# Tuning a nanobody against a DUF2922 domain-containing protein from Eubacteriales

Target sequence: MAEITKKNLVLTFGTGAGKEVKITIAKPKEGLTSGEISSAMTTIIAANALGEDSLVATKVSAKYVVQQTEAITLA

Starting nanobody (VHH): QVQLQESGGGLVQAGGSLRLSCKASGITFRNYIMTWYRQAPGKERELVALIMVSGGPLTVDSVKGRFTISRDNVQNTVYLEMNNLKPEDTAVYYCNALYEGSRSPYWGQGTQVTVSS

This is the structural model for those sequences.
């Protein structure tokens, strides 16, 4: 059985200038719903606080990035 | 009138700890998503942690394991407990409140955290 050794939640936003901004959340809790993730992204956009020349304005994607390790039993 | 007041900042040596508080008035605090941002001189503002209405925290990977966000809906306060502080954590920390679906965020004035090596 593979053992998950790292799990991150990566939130990707678009700016008005067509650039992307990524925010990485470490060790997200179990049971986090898509609705909760979407609400967090909406809040980050509405804060008007991230970005240089053009602020984050759109949700591009949210994904889990998972690293797994599978042990091989040796004879 | 809505006010967010941060406190708990200061000067601390590397490896030290601080607890930031942000007390809210003039809102129904339990219904707001609360967020901590920080900005160091000459750098872009960055997200640190967010706590949802349900109490579910989201913490960026750069501070995971060192910083913990929590909320007290009786005291109308959000906290950021910061441990094992590093010089790169030096910044002004800002509290933000946003009602879900609103585009009218509230901001505190910020509290300075300075971590000496």
């Amino acid at each position: 059985m593979a053992e998950i050794t790292k799990k991150n939640l990566v939130l990707t936003f678009g700016t008005g200038a067509g650039k992307e901004v990524k925010i990485t959340i470490a060790k997200p809790k179990e049971g986090l719903t898509s609705g909760e993730i979407s609400s967090a992204m909406t809040t980050i956009i509405a804060a008007n606080a991230l970005g240089e020349d053009s602020l984050v304005a759109t949700k591009v994607s949210a994904k889990y990035v998972v690293q797994q390790t599978e042990a091989i039993t040796l004879a | 009138q809505v006010q967010l007041q941060e406190s708990g900042g200061g000067l601390v040596q590397a490896g030290g700890s601080l607890r930031l508080s942000c007390k809210a008035s003039g809102i129904t605090f339990r219904n707001y998503i609360m967020t901590w941002y920080r900005q160091a001189p000459g750098k872009e503002r960055e997200l640190v942690a967010l706590i949802m209405v349900s109490g579910g925290p989201l913490t960026v990977d750069s501070v995971k394991g060192r910083f913990t966000i929590s909320r007290d809906n009786v005291q109308n306060t959000v906290y950021l407990e910061m441990n094992n502080l590093k010089p790169e954590d030096t910044a002004v920390y800002y509290c933000n409140a946003l009602y879900e679906g609103s585009r009218s965020p509230y901001w505190g004035q910020g509290t300075q955290v300075t971590v000496s090596s």

The site combined a target helix spanning E36 to A47, an exposed strand from I23 to A26, and nearby loops carrying K29, L32 and A49 to E52. The nanobody met the helix with I33 from CDR1, L50, M52 and S54 from CDR2, and L98, E100 and P105 from CDR3. Its T59 and D61 formed backbone hydrogen bonds with the target strand, while framework Y37 and W107 covered the end of the helix.

All structures and binding changes here were computed, with nothing measured in the lab. Numbering runs sequentially along each chain rather than following an antibody scheme. Each trial was built on the current lead, initially the starting nanobody, and compared with it.

## Trial 1: M52G

Given M52G, predicted binding dropped sharply. The CDR2 methionine had rested against target E36, and without it the nanobody could not be placed reliably. Glycine removes the side chain and loosens the backbone, and either effect could have been responsible.

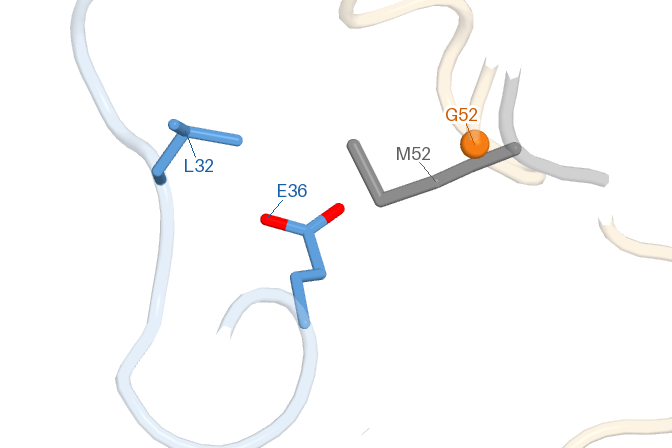
M52G beside target L32 and E36, with the old side chain in gray, the new in orange and target residues in blue. Throughout, dashed lines are the polar contacts of just the one model drawn; a bond that most other predictions lack is treated as absent in the text.

## Trial 2: T59R

With T59R, modelled binding went down. The backbone hydrogen bond from this CDR2 position to target A26 survived, and arginine added no contact of its own. Elsewhere, binder P105 gained target A46 and binder Y37 lost target A49, shifts that did not clearly explain the decline.

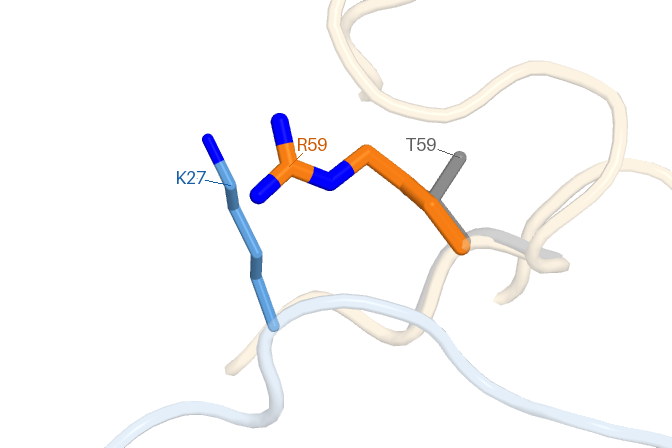
T59R shown with target K27.

## Trial 3: G56S

The model suggested that G56S enhanced recognition of the target. Glycine in this CDR2 position had only grazed target K29, whereas serine lay against it and hydrogen-bonded to both K29 and E36. Binder M52 also reached target A40.

A small hydroxyl group suits a spot between charged residues, though simply replacing a flexible glycine may also have steadied the loop. This variant became the current lead.

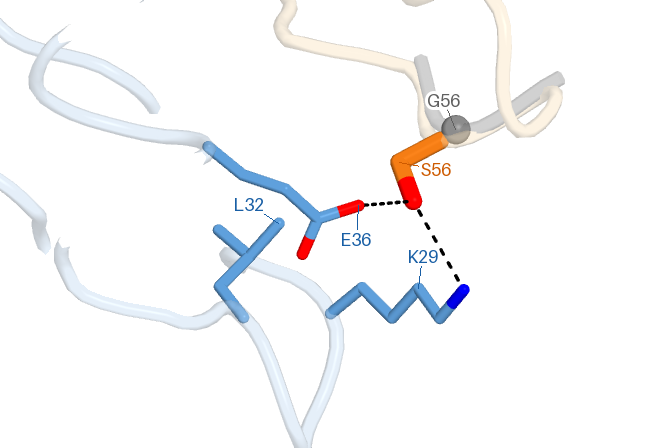
G56S among target K29, L32 and E36.

## Trial 4: M52L+L98F

With the binder modified by M52L+L98F, its predicted affinity rose. L52 kept methionine's contacts with target E36 and A40. In CDR3, F98 retained target T43 and A46 and extended to T42. Binder I33 also picked up target S39, and binder P105 picked up A46.

Fuller coverage of the helix probably helped, since its small side chains leave room for larger partners. Neither mutation was tested alone, and both were carried forward with G56S in the current lead.

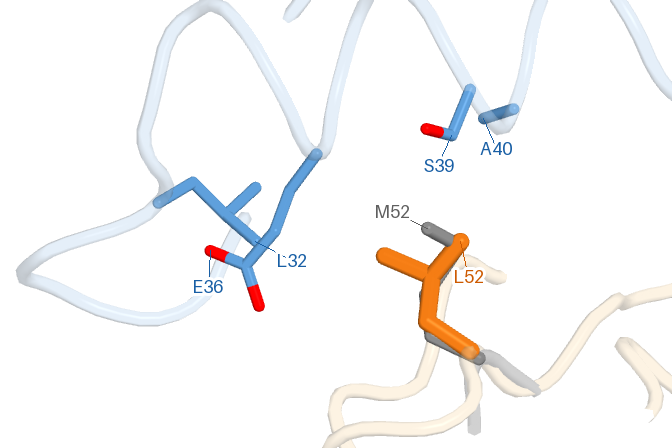
M52L with target L32, E36, S39 and A40.

## Trial 5: L50F+F98Y

The computed call for L50F+F98Y was that binding was down. In CDR2, F50 kept target A40 but traded T43 for I44, and framework L47 lost target I23. Y98 touched the same residues as phenylalanine had. The ring at position 50 may have been too bulky, although the pairing left that unproven.

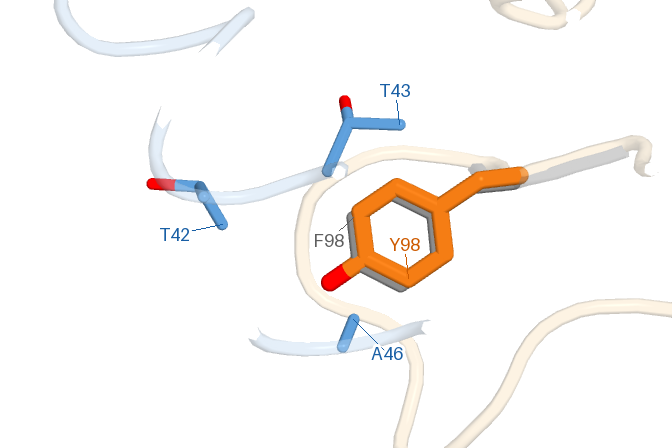
F98Y beside target T42, T43 and A46.

## Trial 6: I33Y+L50S

Expected binding to the target, given I33Y+L50S, dropped steeply. Y33 kept its neighbours and added a hydrogen bond to target S39, but S50 gave up leucine's hold on target A40 and T43. Other CDR2 contacts went too: L52 with target A40, S56 with E36, and L58 with L32. A likely reading is that a new polar bond could not make up for disrupted nonpolar packing.

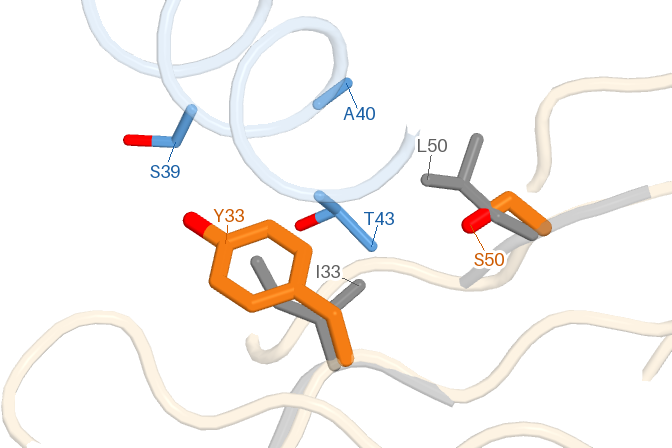
I33Y+L50S with target S39, A40 and T43.

## Trial 7: S56H+L58S

For S56H+L58S, predicted binding went far down. H56 leaned on target L32 but lacked serine's hydrogen bonds to K29 and E36. Binder L58 had spanned target I25 and L32, while S58 reached only I25. Serine is a poor match for that greasy patch, and a new contact between binder P57 and target K29 apparently did not compensate.

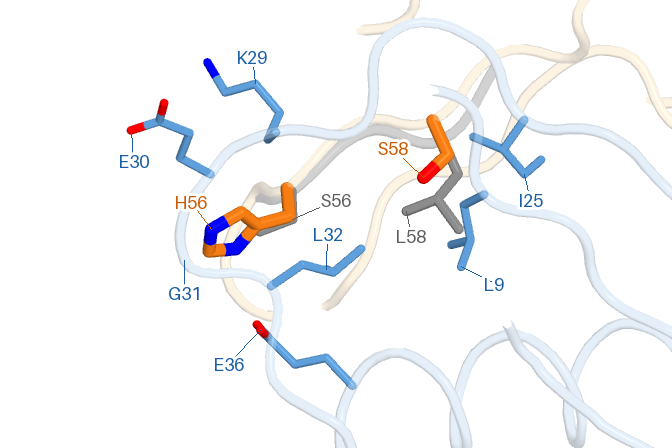
S56H+L58S with target residues including I25, K29, L32 and E36.

## Trial 8: L52K+F98H

The model suggested that L52K+F98H severely hindered recognition. It gave no dependable binding arrangement, so there were no new contacts to read. L52 had covered target E36 and A40, and F98 had covered T42, T43 and A46. Making both more polar may have undermined that packing, despite the chance for lysine to pair with E36.

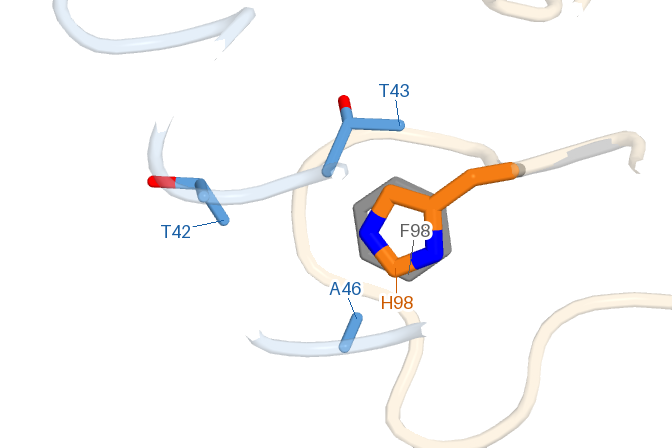
F98H laid onto the current lead's pose, beside target T42, T43 and A46.

## Trial 9: I33T+P105N

After modification by I33T+P105N, computed affinity held steady. T33 kept target T43 but lost S39. N105 exchanged proline's packing against target A46 and A47 for a hydrogen bond to the A46 backbone, and binder E100 gained target T42. The gains and losses may have balanced, and the current lead stayed.

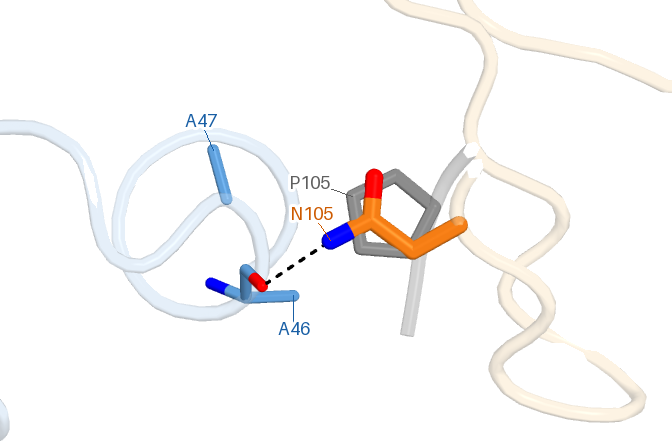
P105N next to target A46 and A47.

## Trial 10: I33L+F98Y

The prediction for I33L+F98Y was flat binding. Both residues preserved their predecessors' helix contacts, although binder S56 lost its bond to target E36 and binder L58 lost target L32. Neither mutation was kept. That Y98 was tolerated here pointed to L50F as the likelier problem in trial 5.

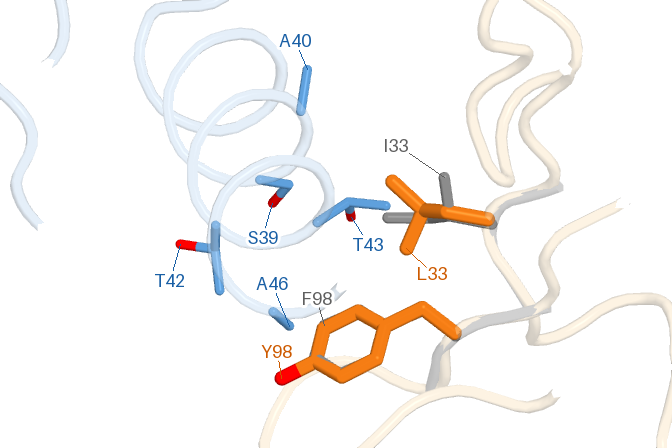
I33L+F98Y along target S39, A40, T42, T43 and A46.

## Trial 11: L50R+L52A

Given L50R+L52A, modelled binding dropped heavily, and no convincing complex emerged. The original leucines had shared target A40, with L50 also against T43 and L52 against E36. Putting a long charged residue on that surface while shortening its neighbour probably broke up the fit of CDR2.

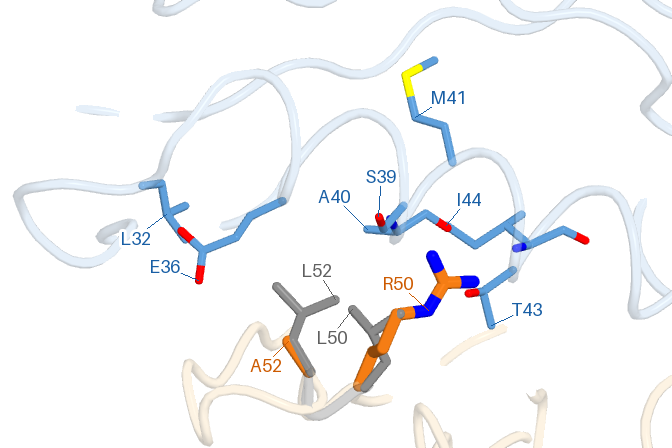
L50R+L52A laid onto the current lead's pose, with target residues including E36, A40, T43 and I44.

## Trial 12: L50I

With L50I, predicted binding stayed put. Isoleucine kept target A40 and swapped T43 for I44, while binder I33 lost target S39 and binder L58 lost L32. F50 had made the same swap, so size may have mattered more here than touching T43. Leucine remained in the current lead.

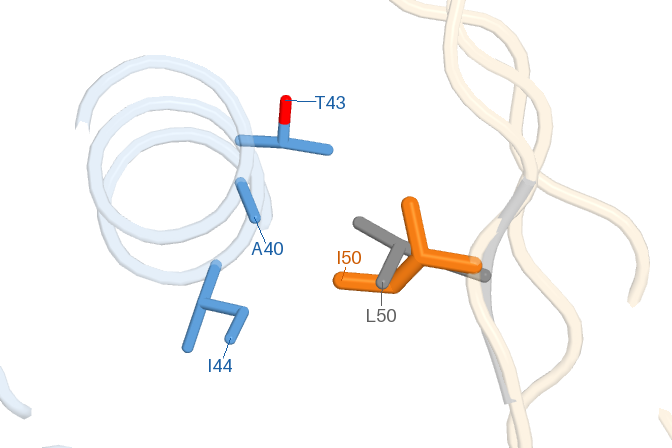
L50I with target A40, T43 and I44.

## Trial 13: I33F+T35P

The model indicated that I33F+T35P strongly hindered recognition. In CDR1, F33 still met target S39 and T43, and P35 sat against T43 where threonine had only brushed it. Binder E100 gained target T42, but binder L52, S56 and L58 lost the same contacts as in trial 6.

Both trials put a ring at position 33, which may have displaced CDR2. Proline could also have distorted the nanobody's backbone.

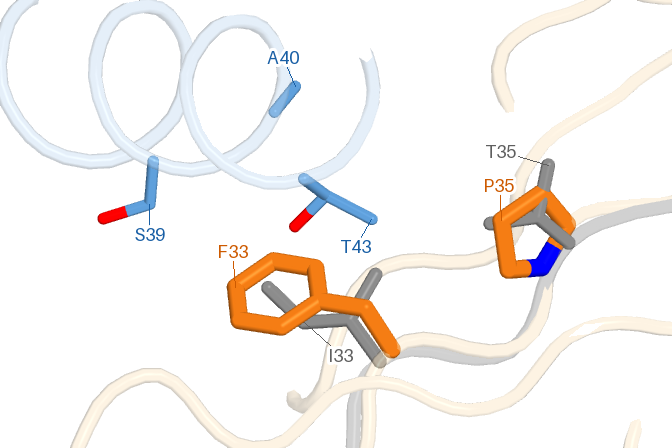
I33F+T35P near target S39, A40 and T43.

## Trial 14: S54G+L58D

Once the binder carried S54G+L58D, its expected affinity fell a long way, and its position on the target became uncertain. Glycine removed the hydroxyl that had bonded to target E36. Aspartate put a charge where leucine had met target I25 and L32, which is usually costly beside nonpolar residues. Either mutation could have driven the loss.

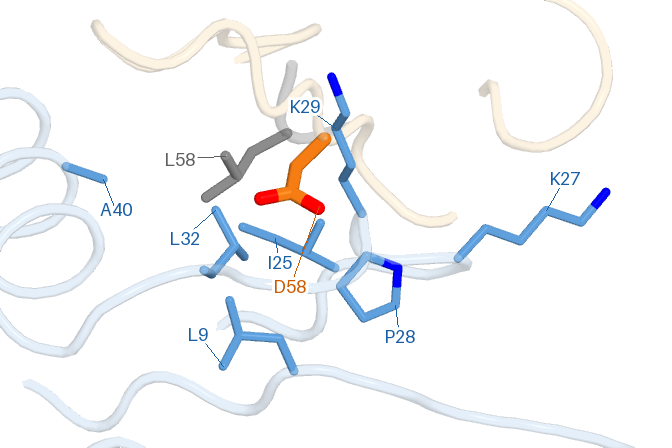
L58D with target residues including L9, I25, K29 and L32.

## Trial 15: L58P+F98P

The computed call for L58P+F98P had binding far down, with no trustworthy complex to inspect. The mutations replaced both the leucine against target I25 and L32 and the ring over T42, T43 and A46. Proline also restricts the backbone and lacks an amide hydrogen, so CDR2 and CDR3 may have lost their shape.

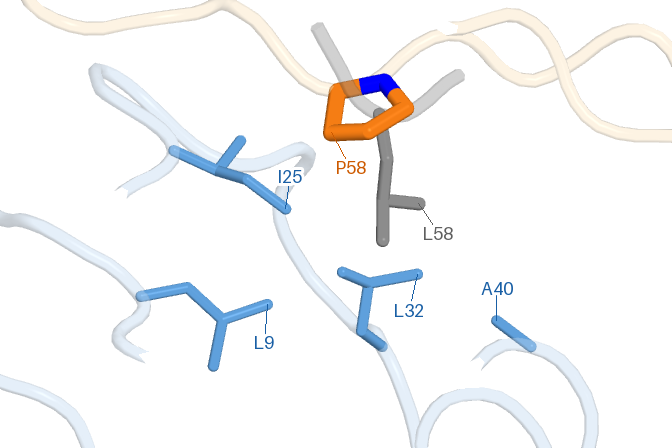
L58P with target L9, I25, L32 and A40.

## Trial 16: I33V+L52E

Given I33V+L52E, predicted binding stayed level. V33 kept target T43 and lost S39. E52 lost target A40, but still lay against E36 and formed a hydrogen bond to S39.

Glutamate beside glutamate might seem unpromising, but its methylene groups can pack while its tip finds a polar partner. Position 52 thus appeared to need some reach more than strict hydrophobicity. The pair was not carried forward.

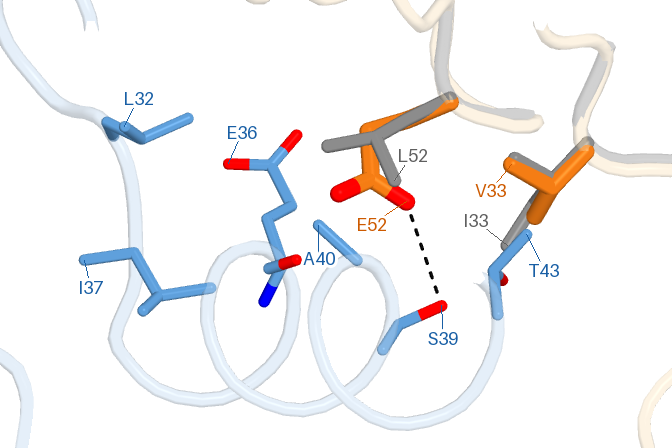
I33V+L52E with target residues including E36, S39, A40 and T43.

## Trial 17: S56A+N96F

For S56A+N96F, modelled binding stayed about where it was. A56 lost the hydrogen bonds to target K29 and E36. In CDR3, N96 had scarcely reached target A47, whereas F96 covered T43, A46 and A47. Binder E100 gained packing and a hydrogen bond with target T42, and binder P105 lost A46.

The added packing may have offset the lost bonds, or alanine may have preserved some of serine's benefit. The current lead was unchanged.

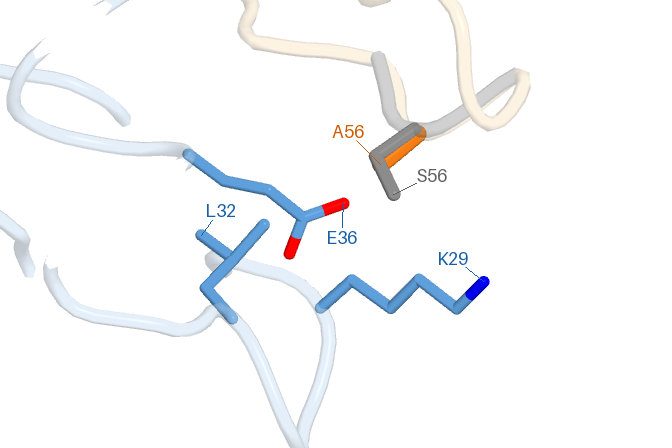
S56A among target K29, L32 and E36.

## Trial 18: F98I

The model suggested that F98I had little effect on recognition. Isoleucine held target T43 and A46 and reached A47 in place of T42. Binder I33 and E100 stopped packing against target S39, and binder P105 left A46. An aromatic ring therefore seemed optional here, though F98 was retained.

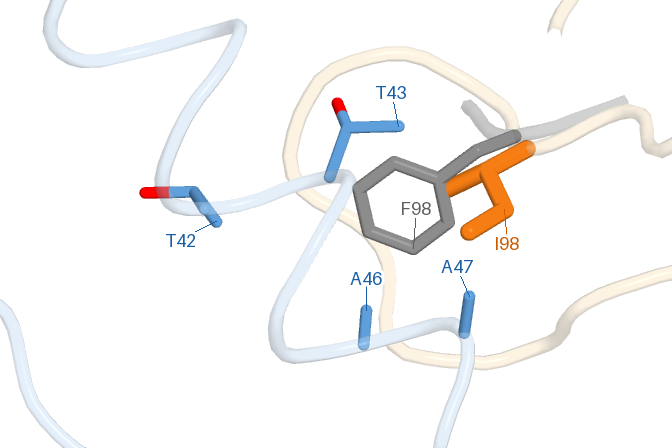
F98I beside target T42, T43, A46 and A47.

## Trial 19: S54E+F98L

With the binder modified by S54E+F98L, predicted affinity fell sharply. E54 replaced a hydrogen bond to target E36 with a close approach between negative charges. L98 kept target T43 and A46 but lost T42. Because F98I had also lost T42 without a clear penalty, repulsion at position 54 was the more plausible main cause.

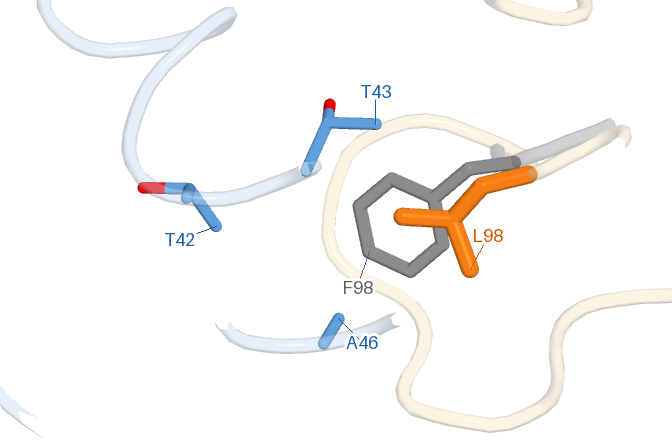
F98L beside target T42, T43 and A46.

## The resulting design and what the target wants

The best design was G56S+M52L+L98F, reached in trial 4. Its predicted binding was far better than the starting nanobody's, and its interface was modelled with confidence.

Final sequence: QVQLQESGGGLVQAGGSLRLSCKASGITFRNYIMTWYRQAPGKERELVALILVSGSPLTVDSVKGRFTISRDNVQNTVYLEMNNLKPEDTAVYYCNAFYEGSRSPYWGQGTQVTVSS

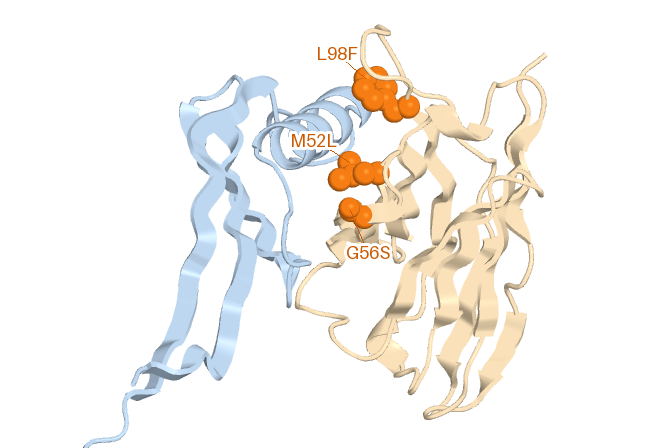
The whole final complex, with the target in pale blue, the binder in pale orange and the G56S, M52L and L98F side chains as orange spheres.

The predictions favored nonpolar side chains fitted to the target helix and the patch beside it. On the binder, that meant leucine or isoleucine at 50 against target A40, phenylalanine or isoleucine at 98 against T43 and A46, and leucine at 58 against I25 and L32. Binder position 52 suited leucine and, in one pairing, tolerated glutamate. Position 33 accepted modest side chains such as isoleucine, leucine, valine and threonine.

Near target K29 and E36, the predictions favored small hydrogen-bonding residues, with serine at binder positions 54 and 56. Backbone pairing from binder T59 and D61 held the target strand, and framework Y37, L47 and W107 completed the nonpolar surface.

The clearest things to avoid were glycine at binder position 52 and arginine at 59, each tested alone. With less certainty about individual blame, the paired mutations also argued against an acid at 54, rings at 33, aromatic or polar residues at 50, polar residues at 58, and proline at 35, 58 or 98.